The surface this nanobody covers on UPF0225 protein PSPTO_4127, from Pseudomonas syringae pv. tomato, combines aromatic side chains from helices and strands with charged residues and a largely polar loop.

Target: MSSAICPCGSGDLLLACCGHYHAGQPAPCAEKLMRSRYSAYVLGLTDYLVQTTLPVQQAALDREAIAQWSAQSTWLGLEVESAEVLGGKPEHAFVTFTARWHDGNGEHSHKERSSFVQNQGHWYFIDSTVPLKAGRNDGCPCGSEQKFKKCCSAYVI

Starting binder: QLQLVESGGGLVQAGGSMRLSCAASRNIERLIVGWHRQAPGKQRELVAKILDESTTYADSVKGRFTISRDNTKNTVYLQMNSLKVEDTAVYYCAALSVWTQGEYWGQGTQVTVSS

Backbone model:
């Protein structure tokens, strides 16, 4: 039964929280997207993790390794510190959070300020460690039709 | 395109010390960075890894090797003390993207421990 508490730490039931987004409802903001992605790691929803990453970065994801890491980890919690909407077109946002998990070798606590972009009503996670292959004057890979140097390049350093 | 460049390897006498450096071309704060080694005729094995302040060591090097990171220099270090002949290997720096699990590898640096 889907009466489980949402793994994202909201205190709500999964079906009333991240479950909406896993089922296809677009997350309304970067924070809710980030919480839904954390819950997806806890629940092993690898397709969701791929689909919510910036589309041009999706080919760089190792789906099998993500699934294995998700399954092999014991997820210990998520704390969201802040969410900052930066405005502009397209909108960008940062979400600062701490995720914790245990693997066979110990506990890990990782604080991160992750970047997100909204395009055509959908928020996407931008993995700053995956290079965006665009020249500064090329159209931005996010699909906004803005030059890369004036769009996502500032958020993937 | 994250690039990793190892340095600091060479010849050292048993009982000696050596420090390896892994310089990254980009910020490494969101990466799990580690050292692996491959001795002649053996499979590559994890030696040590670091994410934020969390470290993990192979049993064979625990207490002798220390991994550390300087994010202002995008560099990870492996301090190797009390070296043994069996530590002889090519040492590789590797990084793993936390969320995407993408792997990046350096070219390796030779460490030779003589008796």
């Amino acid at each position: 039964m889907s009466s489980a508490i949402c793994p994202c730490g909201s205190g709500d039931l999964l079906l009333a929280c991240c479950g909406h987004y896993h089922a296809g409802q677009p997350a309304p903001c970067a924070e809710k997207l980030m919480r839904s992605r954390y819950s997806a790691y806890v629940l092993g929803l690898t397709d969701y993790l791929v689909q919510t990453t910036l589309p041009v970065q999706q080919a760089a994801l190792d789906r099998e390794a993500i699934a294995q890491w998700s399954a092999q980890s014991t997820w210990l919690g998520l704390e969201v510190e802040s969410a900052e909407v930066l405005g502009g077109k397209p909108e960008h946002a940062f979400v600062t959070f701490t995720a914790r998990w245990h693997d066979g070798n110990g506990e890990h606590s990782h604080k991160e300020r992750s970047s997100f972009v909204q395009n055509q009503g959908h928020w996407y996670f931008i993995d700053s460690t995956v290079p965006l292959k665009a020249g500064r004057n090329d159209g931005c890979p996010c699909g906004s039709e803005q030059k890369f140097k004036k769009c996502c390049s500032a958020y993937v350093i | 395109q994250l690039q990793l460049v190892e340095s600091g390897g060479g010849l050292v006498q048993a009982g000696g010390s050596m420090r390896l450096s892994c310089a990254a071309s980009r910020n490494i704060e969101r990466l799990i960075v580690g050292w692996h080694r491959q001795a002649p005729g053996k499979q590559r094995e994890l030696v040590a890894k670091i994410l934020d302040e969390s470290t993990t060591y192979a049993d064979s090097v625990k207490g002798r090797f220390t991994i550390s990171r300087d994010n202002t220099k995008n560099t990870v270090y492996l301090q190797m003390n009390s070296l043994k002949v069996e530590d002889t290997a090519v040492y590789y720096c590797a990084a793993l993207s936390v969320w995407t699990q993408g792997e990046y590898w350096g070219q390796g640096t030779q460490v030779t421990v003589s008796s």

All structures and binding changes here come from computer prediction, with nothing measured at the bench. Numbering is sequential along each chain, not by an antibody scheme. Each trial edits the parent sequence, meaning the best binder so far, and is compared with it.

Q: Binder S97 in CDR3 hydrogen-bonds to target D127 and T129. What does S97Y do?

A: Predicted affinity is about the same, so the edit is set aside. The tyrosine lies against target F125, D127 and T129 and hydrogen-bonds to E112. Binder R30 loses its salt bridge to that glutamate, perhaps cancelling the gain.

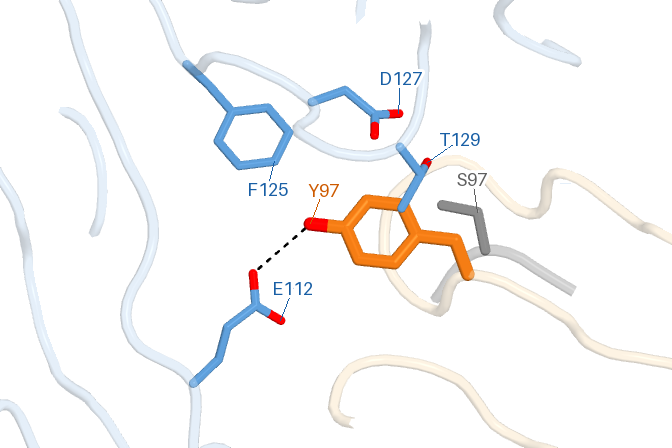
S97Y, with the old side chain gray, the new one orange, and target E112, F125, D127 and T129 blue. Only one of the repeated predictions is pictured each time, with dashes for its possible hydrogen bonds; a bond that most other predictions lack is treated as absent in the text.

Q: In CDR2, binder D52 hydrogen-bonds to target H110 and binder S54 grazes target E107 and H108. Binder T100 in CDR3 contacts target L61 and D127. What about D52S/S54R/T100I?

A: These edits are expected to reduce affinity greatly. No reliable pose emerges, so contacts cannot explain the loss.

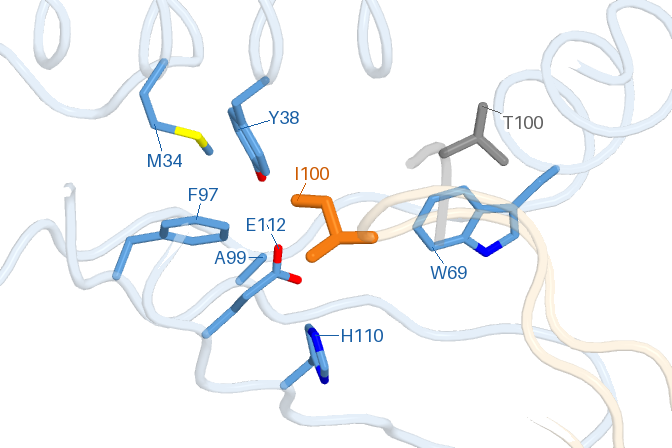
T100I with target M34, Y38 and W69, the old binder overlaid on the new pose.

Q: Binder W99 nestles among target Y41, W69, F97 and A99 and hydrogen-bonds to E112. How does W99F fare?

A: A large drop in affinity is expected. Phenylalanine lacks the indole's hydrogen-bond donor, which may matter, but the pose is too uncertain to tell.

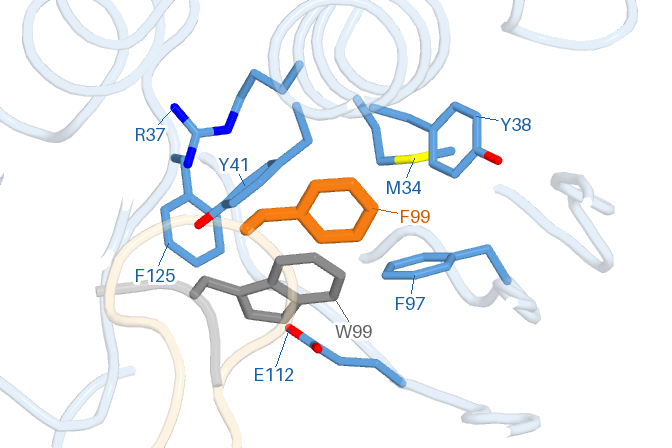
W99F with target Y41, F97 and E112.

Q: What if the same tryptophan undergoes W99N?

A: Affinity is expected to hold roughly steady, and the parent sequence stays. The binder shifts, with asparagine hydrogen-bonding to target R37 and S114 and touching M34 and F125. These polar bonds may compensate for the missing ring.

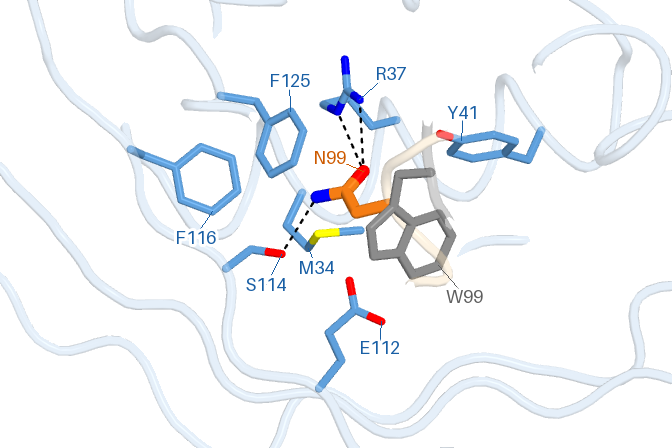
W99N with target M34, R37, S114 and F125.

Q: Binder S54 skims target E107 and H108, binder S97 bonds to target D127 and T129, and binder G102 has no consistent partner. What follows from S54T/S97Y/G102R?

A: The combination is expected to enhance affinity and becomes the parent sequence. Tyrosine contacts target E112, F125, D127 and T129, while the other two new residues only brush the surface. Binder R30 keeps its salt bridge this time. Since S97Y alone is neutral, the gain seems to need at least one accompanying edit.

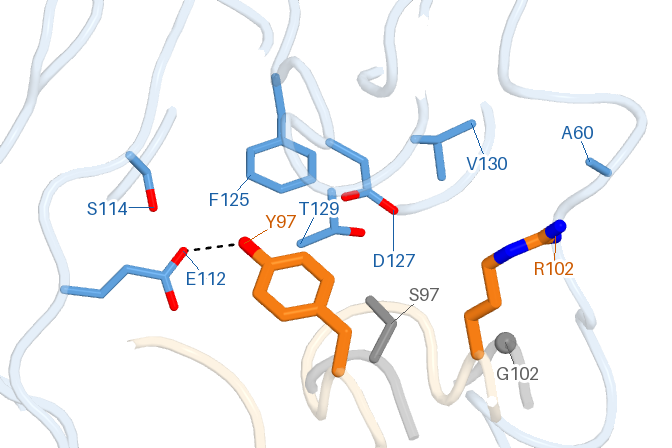
S97Y/G102R with target A60, E112, F125 and V130.

Q: Binder R102 lightly touches target A60 and V130. Does R102M matter?

A: Little change in affinity is predicted, and arginine stays. Methionine is similarly peripheral, suggesting that the positive charge is dispensable.

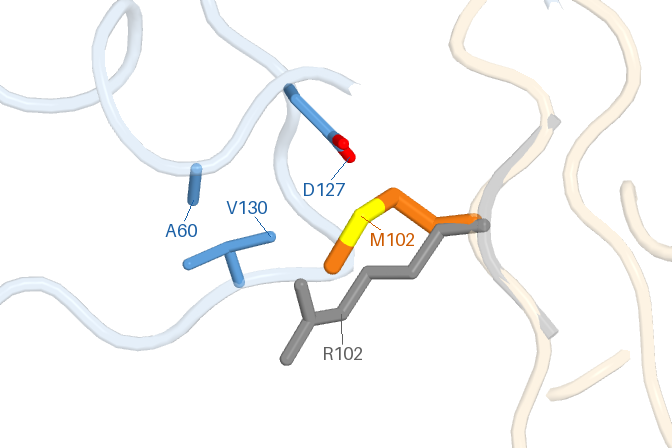
R102M with target A60, D127 and V130.

Q: Binder Y97 bonds to target E112, binder V98 leans on target W69 and W101, and binder W99 fills the aromatic pocket beside them. What comes of Y97N/V98F/W99L?

A: This set is expected to reduce affinity sharply. Replacing two rings that both pack and hydrogen-bond is a plausible cause, though there is no dependable pose to check.

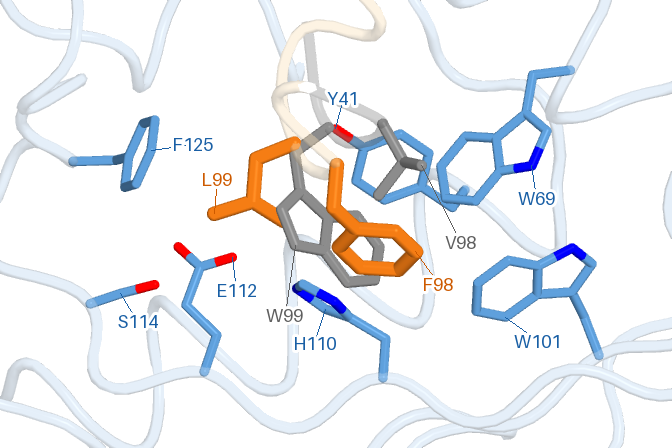
V98F/W99L with target Y41, W69, W101 and E112.

Q: Binder T56 in CDR2 just reaches target N105. What does T56Y bring?

A: It is expected to enhance affinity slightly and is carried forward. The ring rests on target N105, probably helped by its longer reach, and binder K49 forms a salt bridge with target D103.

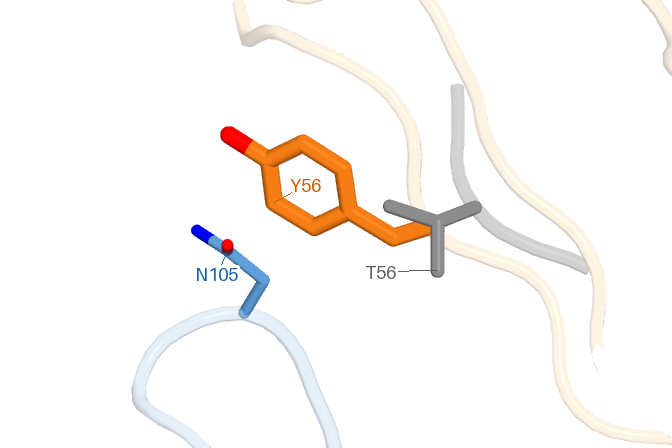
T56Y with target N105.

Q: Binder L51 sits against target W101 and H110, while binder D52 and Y104 hydrogen-bond to target H110 and T129 respectively. How does L51N/D52H/Y104L compare?

A: The edits are expected to reduce affinity. Asparagine bonds to target H110 and histidine to the K111 backbone, but leucine finds no lasting partner. Losing the tyrosine's bonds, along with the salt bridges of binder R30 and K49, may outweigh the additions.

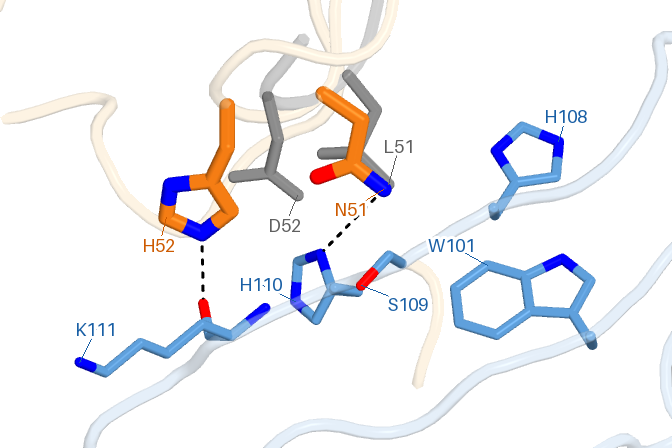
L51N/D52H with target W101, H110 and K111.

Q: Binder R30 in CDR1 pairs with target E112 and bonds to S128 and the R113 backbone. Binder Y56 meets target N105, and binder V98 meets target W69 and W101. What does R30P/Y56N/V98P do?

A: Reduced affinity is expected. All three new residues keep some packing, but the arginine's polar bonds vanish and binder T100 lets go of target D127. The prolines may also constrain their loops unfavorably.

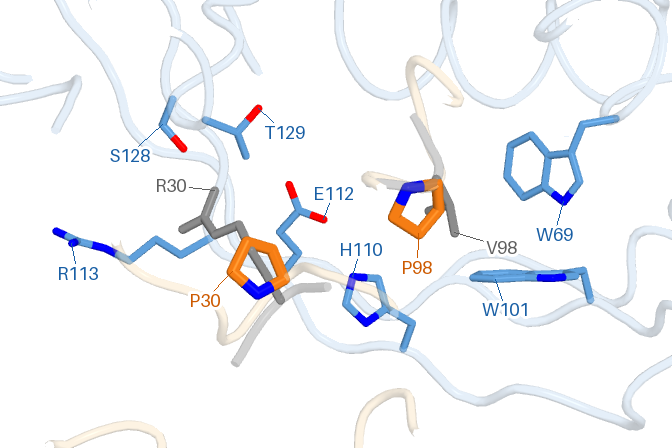
R30P/V98P with target W69, W101, E112 and S128.

Q: With binder R30 on target E112, binder L51 on target W101 and H110, and binder Y56 on target N105, what follows from R30H/L51H/Y56H?

A: Together they are expected to enhance affinity slightly, giving a new parent sequence. Binder H51 keeps the packing and adds a hydrogen bond to target H110, and binder L2 gains a backbone bond with target T129. These may offset the losses, since binder H30 touches target E112 without a salt bridge and binder H56 has no regular contact.

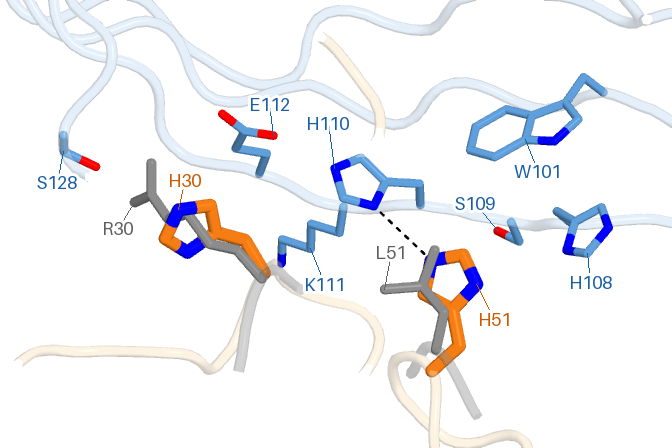
R30H/L51H with target W101, H110 and E112.

Q: Binder H30 touches target E112, binder H51 bonds to target H110, and binder T100 rests on target L61. What about H30I/H51L/T100S?

A: This trial is expected to reduce affinity. Isoleucine and leucine preserve the packing, but the bond to target H110 disappears and serine only grazes L61. Either loss could contribute.

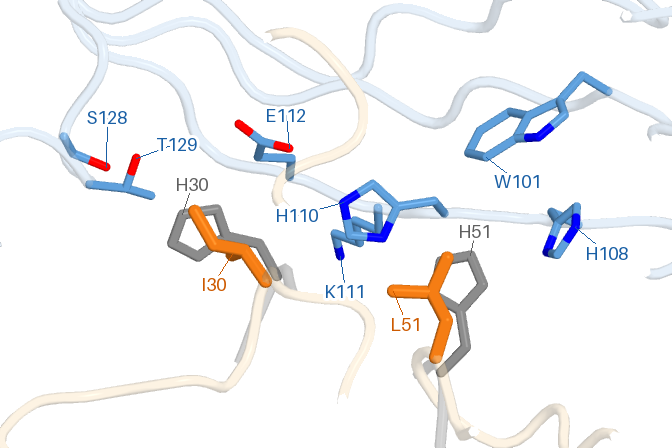
H30I/H51L with target W101, H110 and E112.

Q: Binder H51 and W99 both bond to target H110, and binder T100 adjoins target L61. How does H51D/W99F/T100W fare?

A: Much weaker binding is predicted, with no trustworthy pose to explain it. W99F alone is damaging in the starting binder, so it may account for part of the drop.

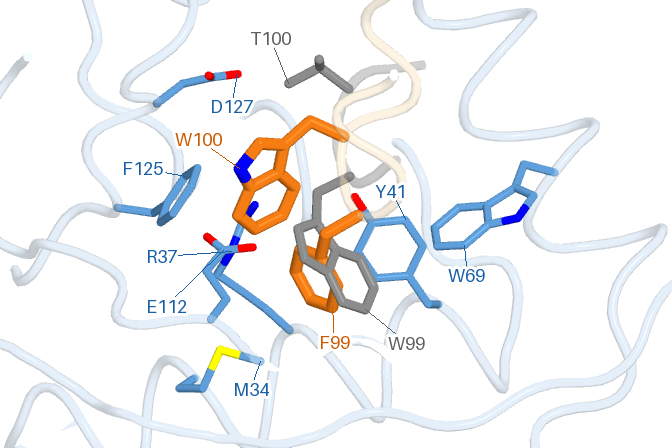
W99F/T100W with target Y41, W69, E112 and F125.

Q: Binder H51 contacts target W101 and H110, binder H56 lacks a steady partner, and binder Q101 lies along target A65 and W69. What is the effect of H51L/H56Y/Q101G?

A: The combination is expected to reduce affinity. Tyrosine regains target N105, but leucine cannot hydrogen-bond to H110, and glycine has no side chain to cover the helix. Those losses probably dominate.

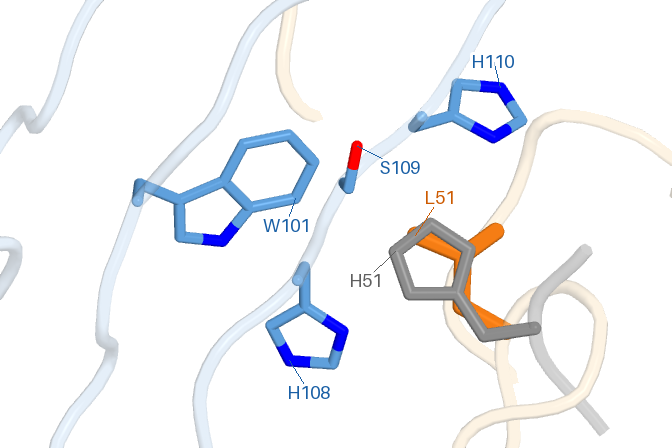
H51L with target W101, H108 and H110.

Q: Binder V98 fits against target W69, W101 and H110. What does V98I do?

A: Expected affinity is essentially unchanged, and valine remains. Isoleucine meets the same residues, so its extra carbon appears to be tolerated without adding much.

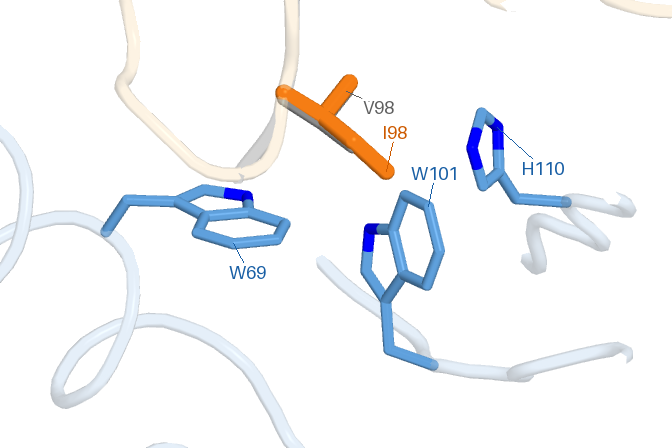
V98I with target W69, W101 and H110.

Q: Binder H30 and L31 touch target E112 and T129 respectively, and binder Q101 covers target A65 and W69. What comes of H30R/L31F/Q101G?

A: These edits are expected to reduce affinity, although arginine restores the salt bridge and phenylalanine still reaches target T129. Glycine again makes scant contact with the helix, which points to Q101G without isolating it.

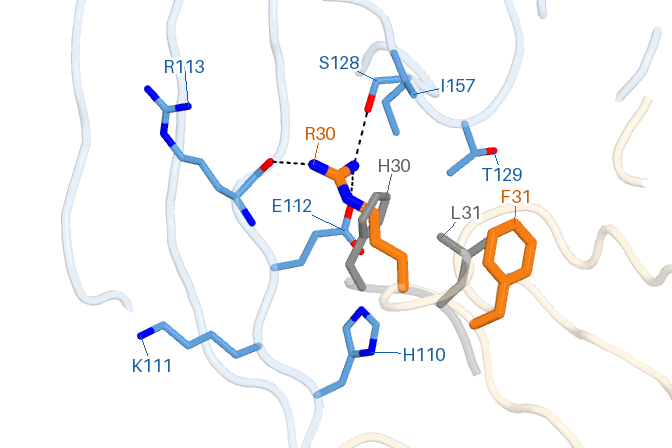
H30R/L31F with target E112, R113, S128 and T129.

Q: Binder H30 adjoins target E112, binder V98 borders the aromatic pocket at target W69, and binder W99 occupies it. What about H30N/V98W/W99S?

A: A large reduction in affinity is expected. The relocated tryptophan reaches target W75, F97 and A99, serine bonds to E112, and asparagine bonds to the R113 backbone. Binder L31 and H51, however, leave target T129 and W101, so filling the pocket from the neighboring position may disturb the other loops.

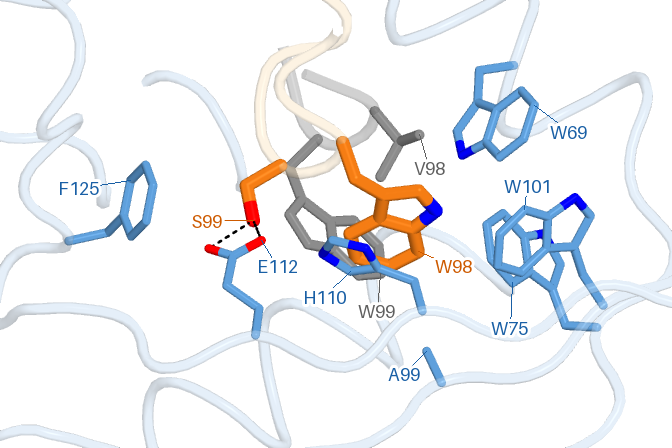
V98W/W99S with target W69, W75, A99 and E112.

Q: Binder R26 bonds to the backbone of target S128 and V156, binder W99 sits in the pocket, and binder Y104 bonds to target T129. How does R26K/W99N/Y104S compare?

A: It is expected to reduce affinity greatly, and the pose is too unreliable to show why. W99N alone is neutral in the starting binder, so either the accompanying edits are costly or this parent sequence tolerates asparagine less well.

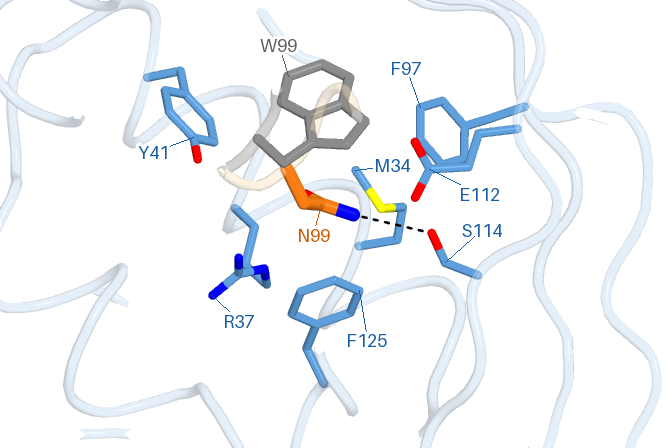
W99N with target R37, Y41, E112 and S114.

Q: Binder H30 touches target E112, binder Y97 spans target E112, F125, D127 and T129, and binder T100 meets target L61. What does H30A/Y97H/T100M bring?

A: Lower affinity is expected. Alanine still touches target E112, and methionine reaches L61 and F125. Histidine bonds to target D127 but gives up the tyrosine's hold on E112 and F125, a possible source of the loss.

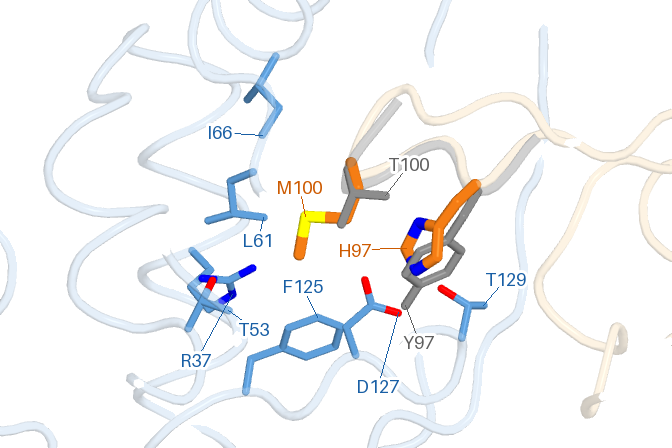
Y97H/T100M with target L61, F125, D127 and T129.

The best variant overall comes from the R30H/L51H/Y56H trial. It differs from the starting binder by R30H/L51H/S54T/T56H/S97Y/G102R, which together are expected to enhance affinity greatly, and its interface is modelled with confidence.

Final binder: QLQLVESGGGLVQAGGSMRLSCAASRNIEHLIVGWHRQAPGKQRELVAKIHDETTHYADSVKGRFTISRDNTKNTVYLQMNSLKVEDTAVYYCAALYVWTQREYWGQGTQVTVSS

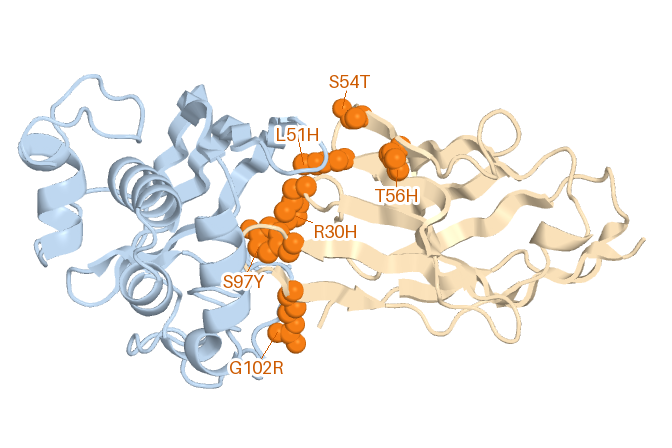
The final complex, with the target pale blue, the binder pale orange, and side chains that differ from the start as orange spheres.

The predictions favor an interface centered on CDR3. Binder W99 fills the pocket lined by target Y41, W69, W75 and F97 while hydrogen-bonding to E112, and binder Y97 links that glutamate to the target loop around T129. Between them, binder position 98 suits a modest branched hydrophobe, valine or isoleucine. Binder T100 and Q101 cover target L61 and the adjacent helix, and every combination replacing either fares worse.

Around this core, the predictions favor a residue at binder position 51 that both packs against target W101 and bonds to H110, as histidine does, with binder R26 and Y104 holding the target's S128 and T129. A salt bridge from binder position 30 and a charge at 102 appear optional. They disfavor phenylalanine at binder position 99 and, on the weaker evidence of combined edits, moving the tryptophan to 98, glycine at 101, and prolines at 30 and 98.